Student: The target is a SAM-dependent methyltransferase from Lysinibacillus, possibly just one domain of it: MSIWSDQASPPLYVYGTEANRFITSSVQYLPKQAKIAAYAENEGANAVFLAKLGHQVTVYDSTSYGLAKVQLLARMNGVSIVTKRVELIEYELPQENYDGAIMVFGHFKHKFQLVVLDKIMNSIKLNGVFMFEVYEYAQLLYNTGGPNDMAYLYNAEDILRWARRYKLKHYFTGEIEQHEASFQKNTRRVIQVIVEK

The starting design is a 77-residue minibinder: MKVEFPPGVKEEDVKNMLKKAGLKNVKVGKDKDGNVYAEYDDDDEEEDINLNKLTDKEFELFQKFLKLLHEEMKKKR

The two are predicted to dock like this:
Amino acid sequence: MSIWSDQASPPLYVYGTEANRFITSSVQYLPKQAKIAAYAENEGANAVFLAKLGHQVTVYDSTSYGLAKVQLLARMNGVSIVTKRVELIEYELPQENYDGAIMVFGHFKHKFQLVVLDKIMNSIKLNGVFMFEVYEYAQLLYNTGGPNDMAYLYNAEDILRWARRYKLKHYFTGEIEQHEASFQKNTRRVIQVIVEK
Amino acid sequence: MKVEFPPGVKEEDVKNMLKKAGLKNVKVGKDKDGNVYAEYDDDDEEEDINLNKLTDKEFELFQKFLKLLHEEMKKKR
């Protein structure tokens, strides 16, 4: 483990500028040049990756600061991304508007989690694909990212039960190793889901 | 939240950059020492942020603004 990891200045992009490995390894589930919504995407790395592949990407996030970071990264990478500032819990999303959706580490209080997932599914077209990765309850013990409050973490069994309401293409829960820009490995506890509407 | 720019940054440049970028929830001024500051308030006002109209100089200033804001968000007062 590098002795420099705790002394580095925090970067503007806390999670780095590289797209999430689950998203990059799962692109085959998306139609080509698709209309994609990226929900709770406050730094833009996944959205920029998808836009570079030719997708038409709309990013939803609750803060202007997060969306500013998205637009900065988009410009640095020569891509165009539409950003919308919304509180997903309260905002009415367009119905059946997107060919697919992603959400990487979008965390909401337990009582709103399934409501948000349902709302996202309603925003995609029939046969559309939703891919997401979130932190599972056990992540609280790992101190390697995510909310420090169990109320914002996800129960794997609840998510599997929810996902089985759709055509389930992928379900994983367990440990993954994630490499940070600081060259350190971080073990994380996640739930990964791909469903087709 | 309030961030201070380093010496040599002009108030009008910061104002123009923020207006072009579409950030309406930021106030710009000078403190007692003459340093330019920006005060960010993430309210509910809807804006579409767009950096396409920024010159390269304005874009560099925007990057500096976000970095300063990020560092201020990490501090505890």
């Amino acid at each position: 483990m590098s002795i420099w990891s705790d002394q580095a200045s925090p970067p503007l992009y806390v999670y780095g500028t590289e797209a999430n490995r689950f998203i990059t390894s799962s692109v085959q589930y998306l139609p080509k040049q698709a209309k994609i919504a990226a929900y709770a995407e406050n730094e833009g790395a996944n959205a920029v990756f998808l836009a570079k592949l030719g997708h038409q990407v709309t990013v939803y996030d609750s803060t202007s600061y997060g969306l500013a970071k998205v637009q900065l990264l988009a410009r640095m990478n020569g891509v165009s991304i539409v950003t919308k500032r919304v509180e997903l819990i309260e905002y009415e999303l367009p119905q059946e508007n997107y060919d697919g959706a992603i959400m990487v580490f979008g965390h909401f209080k337990h009582k709103f989690q399934l409501v948000v997932l349902d709302k996202i599914m309603n925003s995609i077209k029939l046969n559309g694909v939703f891919m997401f990765e979130v932190y599972e309850y056990a992540q609280l013990l790992y101190n390697t990212g995510g909310p420090n409050d169990m109320a914002y973490l996800y129960n794997a069994e609840d998510i599997l039960r929810w996902a089985r309401r759709y055509k389930l293409k992928h379900y994983f829960t367990g440990e993954i190793e994630q490499h940070e820009a600081s060259f350190q490995k971080n073990t994380r506890r996640v739930i990964q889901v791909i469903v087709e509407k | 939240m309030k961030v201070e720019f380093p010496p040599g940054v002009k108030e009008e440049d910061v104002k123009n950059m923020l207006k072009k970028a579409g950030l309406k929830n930021v106030k710009v001024g000078k403190d007692k020492d003459g340093n330019v500051y920006a005060e960010y308030d993430d309210d509910d006002e809807e804006e579409d942020i767009n950096l396409n109209k920024l010159t390269d100089k304005e874009f560099e200033l925007f990057q500096k603004f976000l970095k300063l804001l990020h560092e201020e968000m990490k501090k505890k007062r």

Where do they meet?

Tutor: The site centers on a helical stretch of the target carrying Y65, A68, Q71, L72 and R75, flanked by R85 on a strand and by loops near the N-terminus. The binder lays its second helix against Y65 and L72, while a long loop runs past R85 and Q71. All structures and outcomes here are computed rather than measured, with each effect drawn from a comparison of predicted interfaces. Each trial mutates the best binder so far, the parent sequence.

Student: The first trial is F62→I. F62, in the binder's second helix, rests against the target's A68 and L72. How does that mutation rate?

Tutor: Neutral, the prediction suggests, so the parent sequence stays. I62 makes no lasting contact with the target, which implies that the aromatic ring contributes little here.

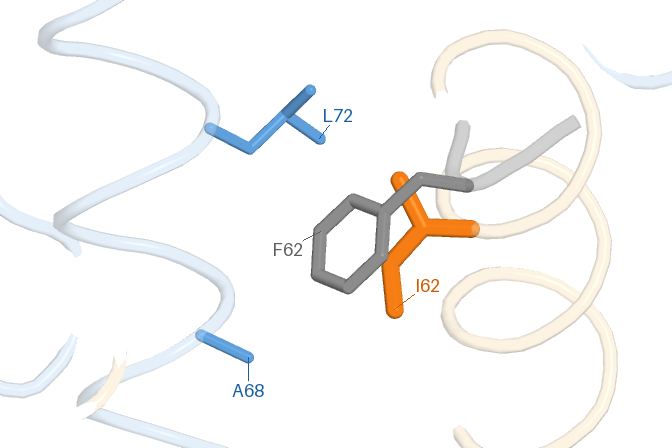
F62→I beside the target's A68 and L72, with the old side chain gray, the new one orange and target residues blue. Dashes in these pictures mark polar contacts in a single prediction; the description keeps to bonds found in a majority of the models.

Student: The binder's loop residue D42 touches the target's T63, hydrogen-bonds to the S64 backbone and forms a salt bridge with R85. Does D42→P make a weaker binder?

Tutor: Yes, it is predicted to be weaker. Proline only grazes R85, and the neighboring binder residue D43 loses its backbone hydrogen bond there. Proline has no charge to offer arginine and restricts the backbone, and either could explain the loss.

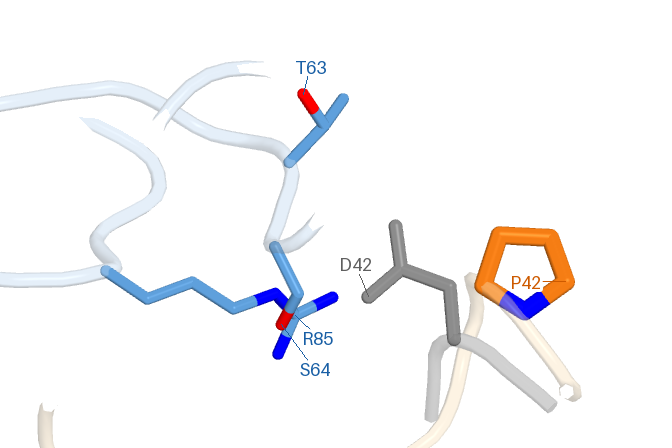
D42→P with the target's T63, S64 and R85.

Student: Next is N25→T + D44→N + I49→A, all in binder loops. N25 brushes the target's S64 and R85, and D44's backbone bonds to R85. I49 lies against S64, L67, A68 and Q71, with a backbone bond to Q71. Tighter or looser?

Tutor: Looser, by prediction, and the binder cannot be placed reliably. Shrinking the well-packed I49 is a plausible cause, but the three mutations can't be separated.

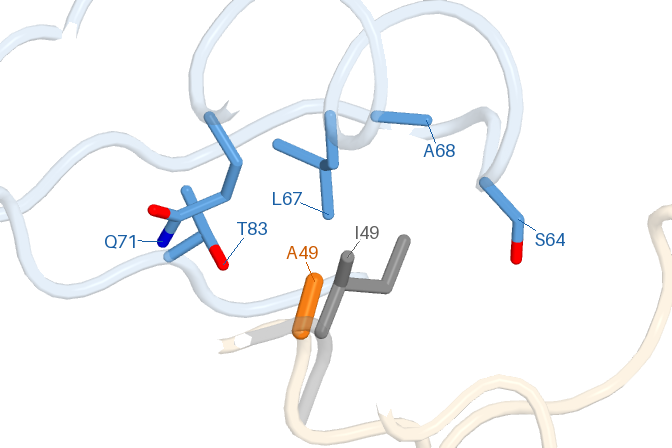
I49→A with the target's S64, L67, A68, Q71 and T83.

Student: How would you rate D44→E + L54→F + D56→N? The binder's D44 and L54 make backbone hydrogen bonds to the target's R85 and R75 respectively, and D56 forms a salt bridge with R75.

Tutor: Harmful, in the prediction. Both backbone bonds survive, but the uncharged N56 scarcely reaches R75. The missing salt bridge may matter, though so may the bulkier ring at 54.

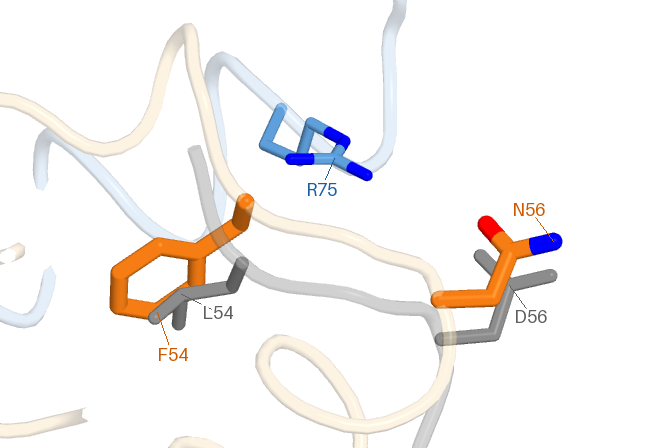
L54→F and D56→N around the target's R75.

Student: Does L54→Q alone weaken binding? That loop leucine bonds to the target's R75 through its backbone.

Tutor: Yes, the predicted loss is large, and no dependable pose emerges. The contacts don't explain it, since glutamine has the same backbone. Perhaps the leucine side chain helps hold the binder's own loop in shape.

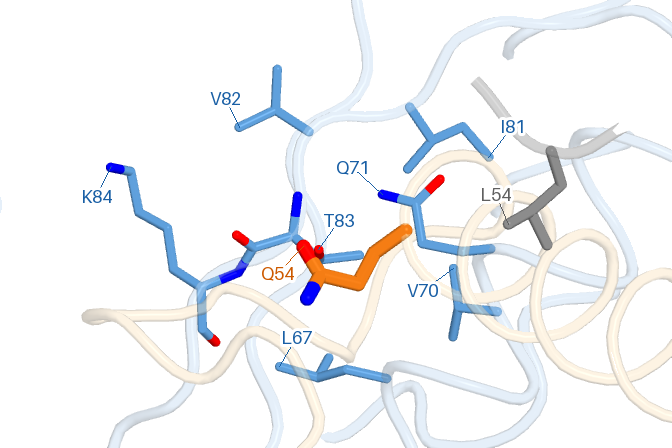
L54→Q, with the variant laid onto the parent's pose, and the target's L67, V70, Q71, I81, V82, T83 and K84.

Student: Now D43→E + F59→Y + L66→I. The binder's D43 has a backbone bond to the target's R85. In the second helix, F59 touches L72, R75 and M76, while L66 nestles among L12, Y65, A68, K69 and L72. Tighter or looser?

Tutor: Looser, as modelled. E43 hardly meets R85, Y59 loses M76, and I66 loses K69. The binder's Y40 and D42 gain contacts, but apparently too little to compensate. No single mutation can be blamed.

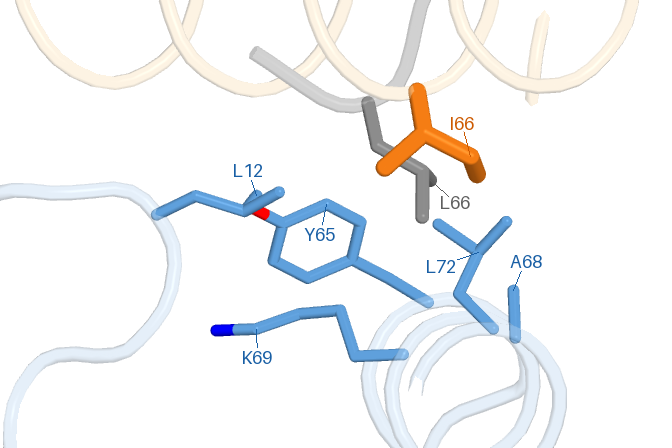
L66→I among the target's L12, Y65, A68, K69 and L72.

Student: The binder's K67, in the second helix, only skims the target's L12. How does K67→M rate?

Tutor: Beneficial, by prediction, and it enters the parent sequence. M67 packs against the target's P11 and L12, and the binder's D42 gains a backbone bond to R85. Methionine keeps a long, flexible reach without the charge, which probably suits this nonpolar patch.

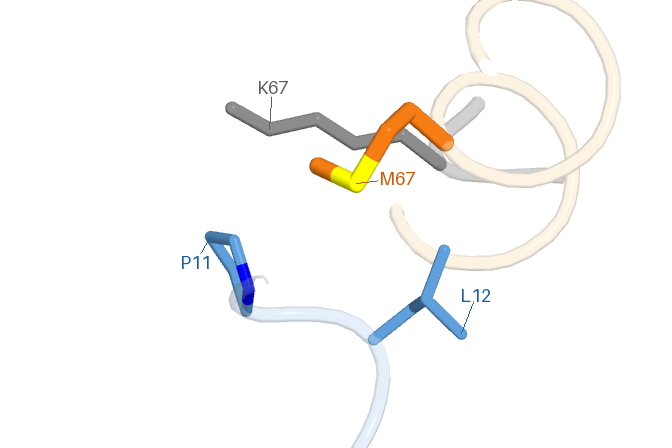
K67→M beside the target's P11 and L12.

Student: One turn earlier in that helix, Q63 leans on the target's L72. Does Q63→V weaken binding?

Tutor: Yes, it is computed to be much weaker. Valine keeps L72 and adds the target's W4, but farther off the binder's Y40 stops packing on Y65, and D42 loses contacts with S64 and R85. The local gain may come at the cost of how the rest of the binder sits.

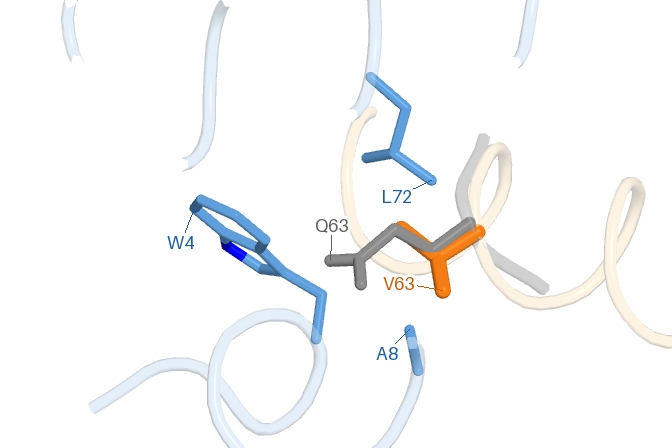
Q63→V with the target's W4, A8 and L72.

Student: Take Y40→L + E47→I + L69→I. The binder's Y40, on a strand, lies against the target's Y65 and bonds to its backbone. E47, in the loop, brushes S64, and L69, in the helix, touches Y65. Tighter or looser?

Tutor: Tighter, the prediction says, so all three are carried forward. L40 only grazes S64 and Y65, I69 keeps Y65, and I47 now packs against R85, perhaps along the arginine's nonpolar stem. The binder's N25 also gains a hydrogen bond to S64, while I49 loses touch with it. The credit belongs to the set.

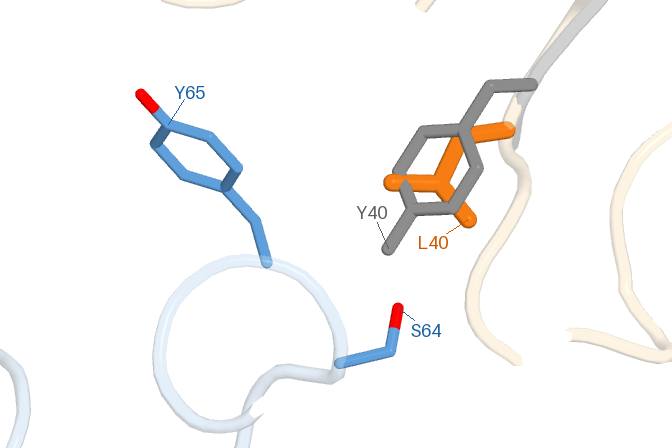
Y40→L beside the target's S64 and Y65.

Student: What about E45→L + L54→T + M67→K? The binder's E45 has a backbone bond to the target's R85, L54 now just skims R75, and M67 covers P11 and L12.

Tutor: Very harmful, in the prediction, with no trustworthy pose. This undoes the helpful methionine and again puts a polar residue at 54. Both are suspects, and E45→L can't be cleared either.

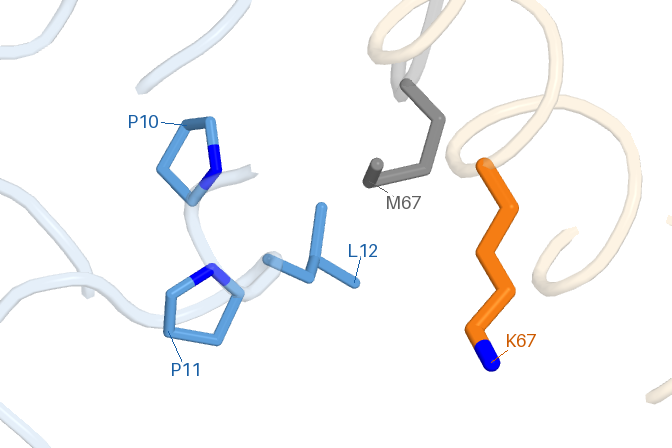
M67→K with the target's P10, P11 and L12.

Student: Does L40→V + L54→F + F59→Y weaken binding? The binder's L40 lightly touches the target's S64 and Y65, L54 skims R75, and F59 lies on L72 and R75.

Tutor: Yes, predicted binding falls sharply. V40 has no consistent contact, and F54 still only skims R75. Y59 reaches W4 and hydrogen-bonds to R75 but leaves L72. The binder's N25 and D42 also lose hydrogen bonds to S64, and I47 leaves R85. One new hydrogen bond seems a poor trade, whichever mutation is responsible.

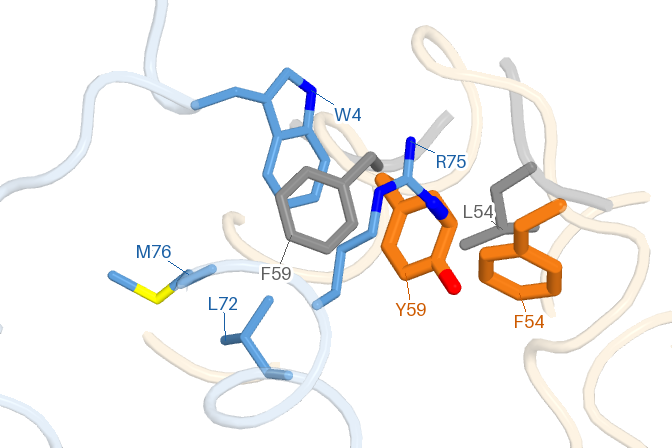
F59→Y and L54→F with the target's W4, L72, R75 and M76.

Student: The next trial repeats Q63→V on the current parent sequence, where Q63 still rests on the target's L72. Tighter or looser?

Tutor: Tighter this time, as predicted, and it is kept. V63 packs among the target's W4, P10 and L72, a nonpolar group that should suit valine. The binder's L66 gains a backbone bond to Y65, although D56 loses its salt bridge with R75. The two parents differ only at 40, 47 and 69, so those mutations appear to let the binder accommodate valine.

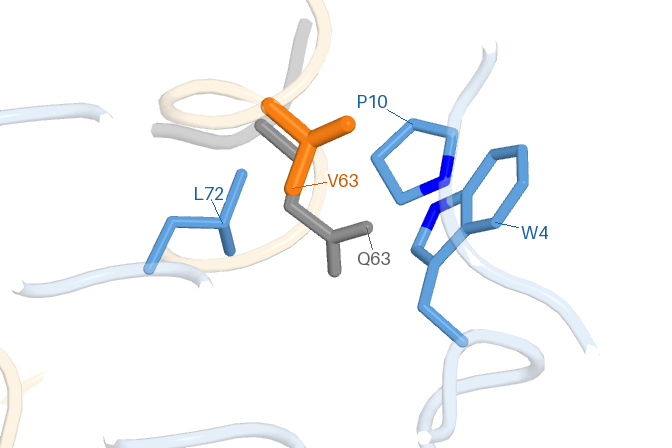
Q63→V among the target's W4, P10 and L72.

Student: The binder's E60, in the same helix, now hydrogen-bonds to the target's S2 and W4. How does E60→V rate?

Tutor: Harmful, by prediction. Valine makes no stable contact, and the binder's L66 loses its bond to Y65, though F59 picks up W4. A short, branched, nonpolar side chain probably fits this polar edge poorly.

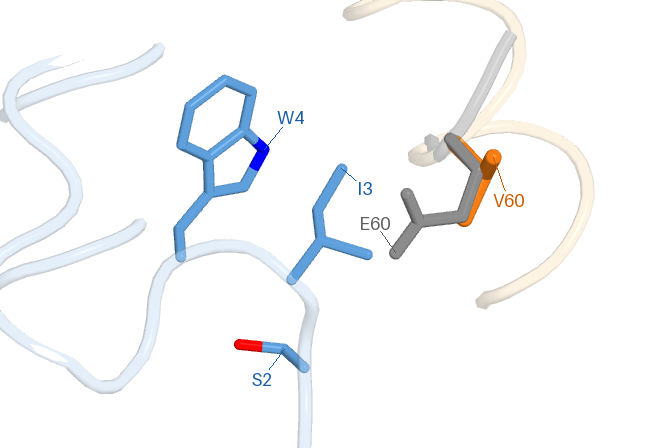
E60→V near the target's S2, I3 and W4.

Student: The binder's M67 now lies on the target's P10 and P11. Does M67→V weaken binding?

Tutor: Yes, modelled binding is weaker. Valine merely brushes Q7 and L12, and the binder's I49 and L66 lose their backbone bonds to Q71 and Y65. Being nonpolar seems insufficient without the length to reach the prolines.

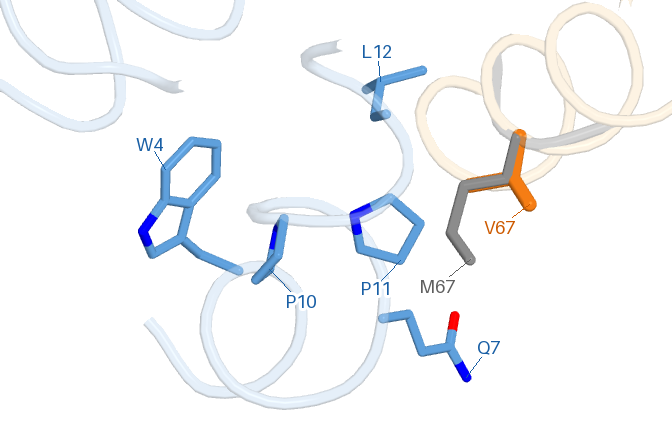
M67→V with the target's W4, Q7, P10, P11 and L12.

Student: And L66→M? The binder's L66 packs against the target's Y65, A68, K69 and L72, with that backbone bond to Y65. Tighter or looser?

Tutor: Far looser, in the prediction. M66 loses L72 and the bond to Y65. The binder's L54 and D56 regain bonds to R75, but N25, L40 and D42 lose contacts around T63, S64 and Y65. This central spot seems to need leucine's particular shape.

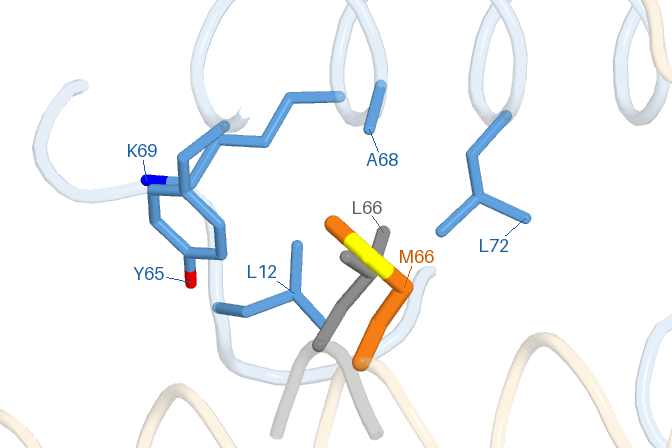
L66→M with the target's L12, Y65, A68, K69 and L72.

Student: How does E60→Q rate, given E60's hydrogen bonds to the target's S2 and W4?

Tutor: About neutral, by prediction, so E60 stays. Glutamine only grazes W4, so neither the charge nor those bonds look essential. Valine's penalty may instead reflect its shape, its lack of polarity or its poorer fit in a helix.

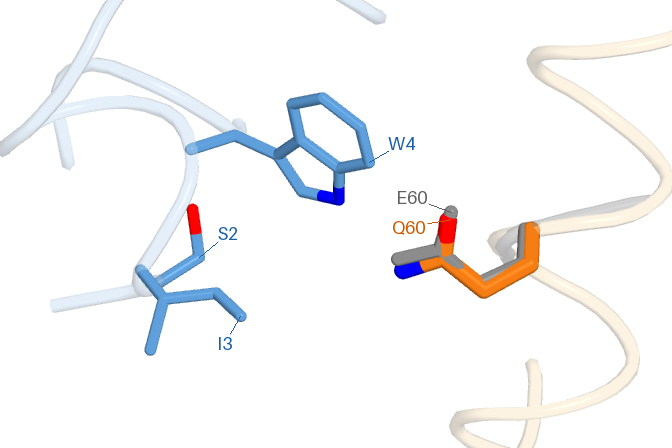
E60→Q near the target's S2, I3 and W4.

Student: Which design comes out best overall?

Tutor: The one carrying Y40→L + E47→I + Q63→V + K67→M + L69→I. It is predicted to bind far better than the start, with a confidently modelled interface: MKVEFPPGVKEEDVKNMLKKAGLKNVKVGKDKDGNVYAELDDDDEEIDINLNKLTDKEFELFVKFLMLIHEEMKKKR

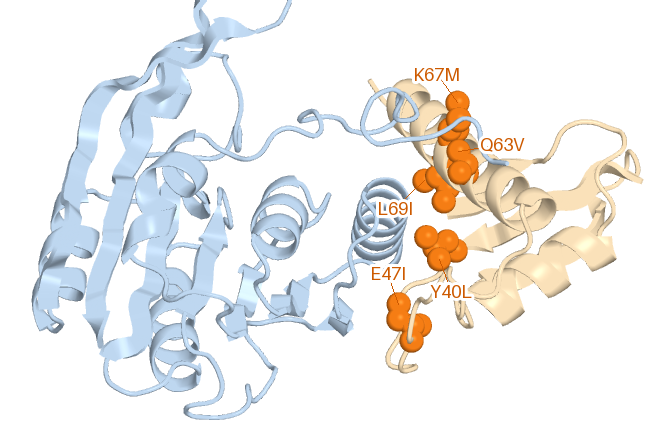
The whole final complex, with the target pale blue, the binder pale orange and side chains that differ from the start as orange spheres.

Student: So what does this target want from a binder?

Tutor: The predictions favor a nonpolar helix face over the target's Y65, A68, L72 and N-terminal loops. On the binder, that means leucine at 66 and a long, uncharged methionine at 67. Valine at 63 helps, but only alongside the L40, I47 and I69 set. F59 and the loop's I49 and L51 extend the packing toward Q71 and R75, though their individual worth is untested. At the target's S64 and R85, the predictions favor aspartate at binder position 42, with loop backbone bonds to the arginine.

Position 62 tolerates isoleucine, and 60 accepts glutamate or glutamine. The mutations to avoid are proline at 42, valine at 60 or 67, and methionine at 66. Replacing L54 also looks risky, despite how little it touches the target. An added contact is no guarantee of better predicted binding, so each mutation needs judging across the whole interface, in the sequence that carries it.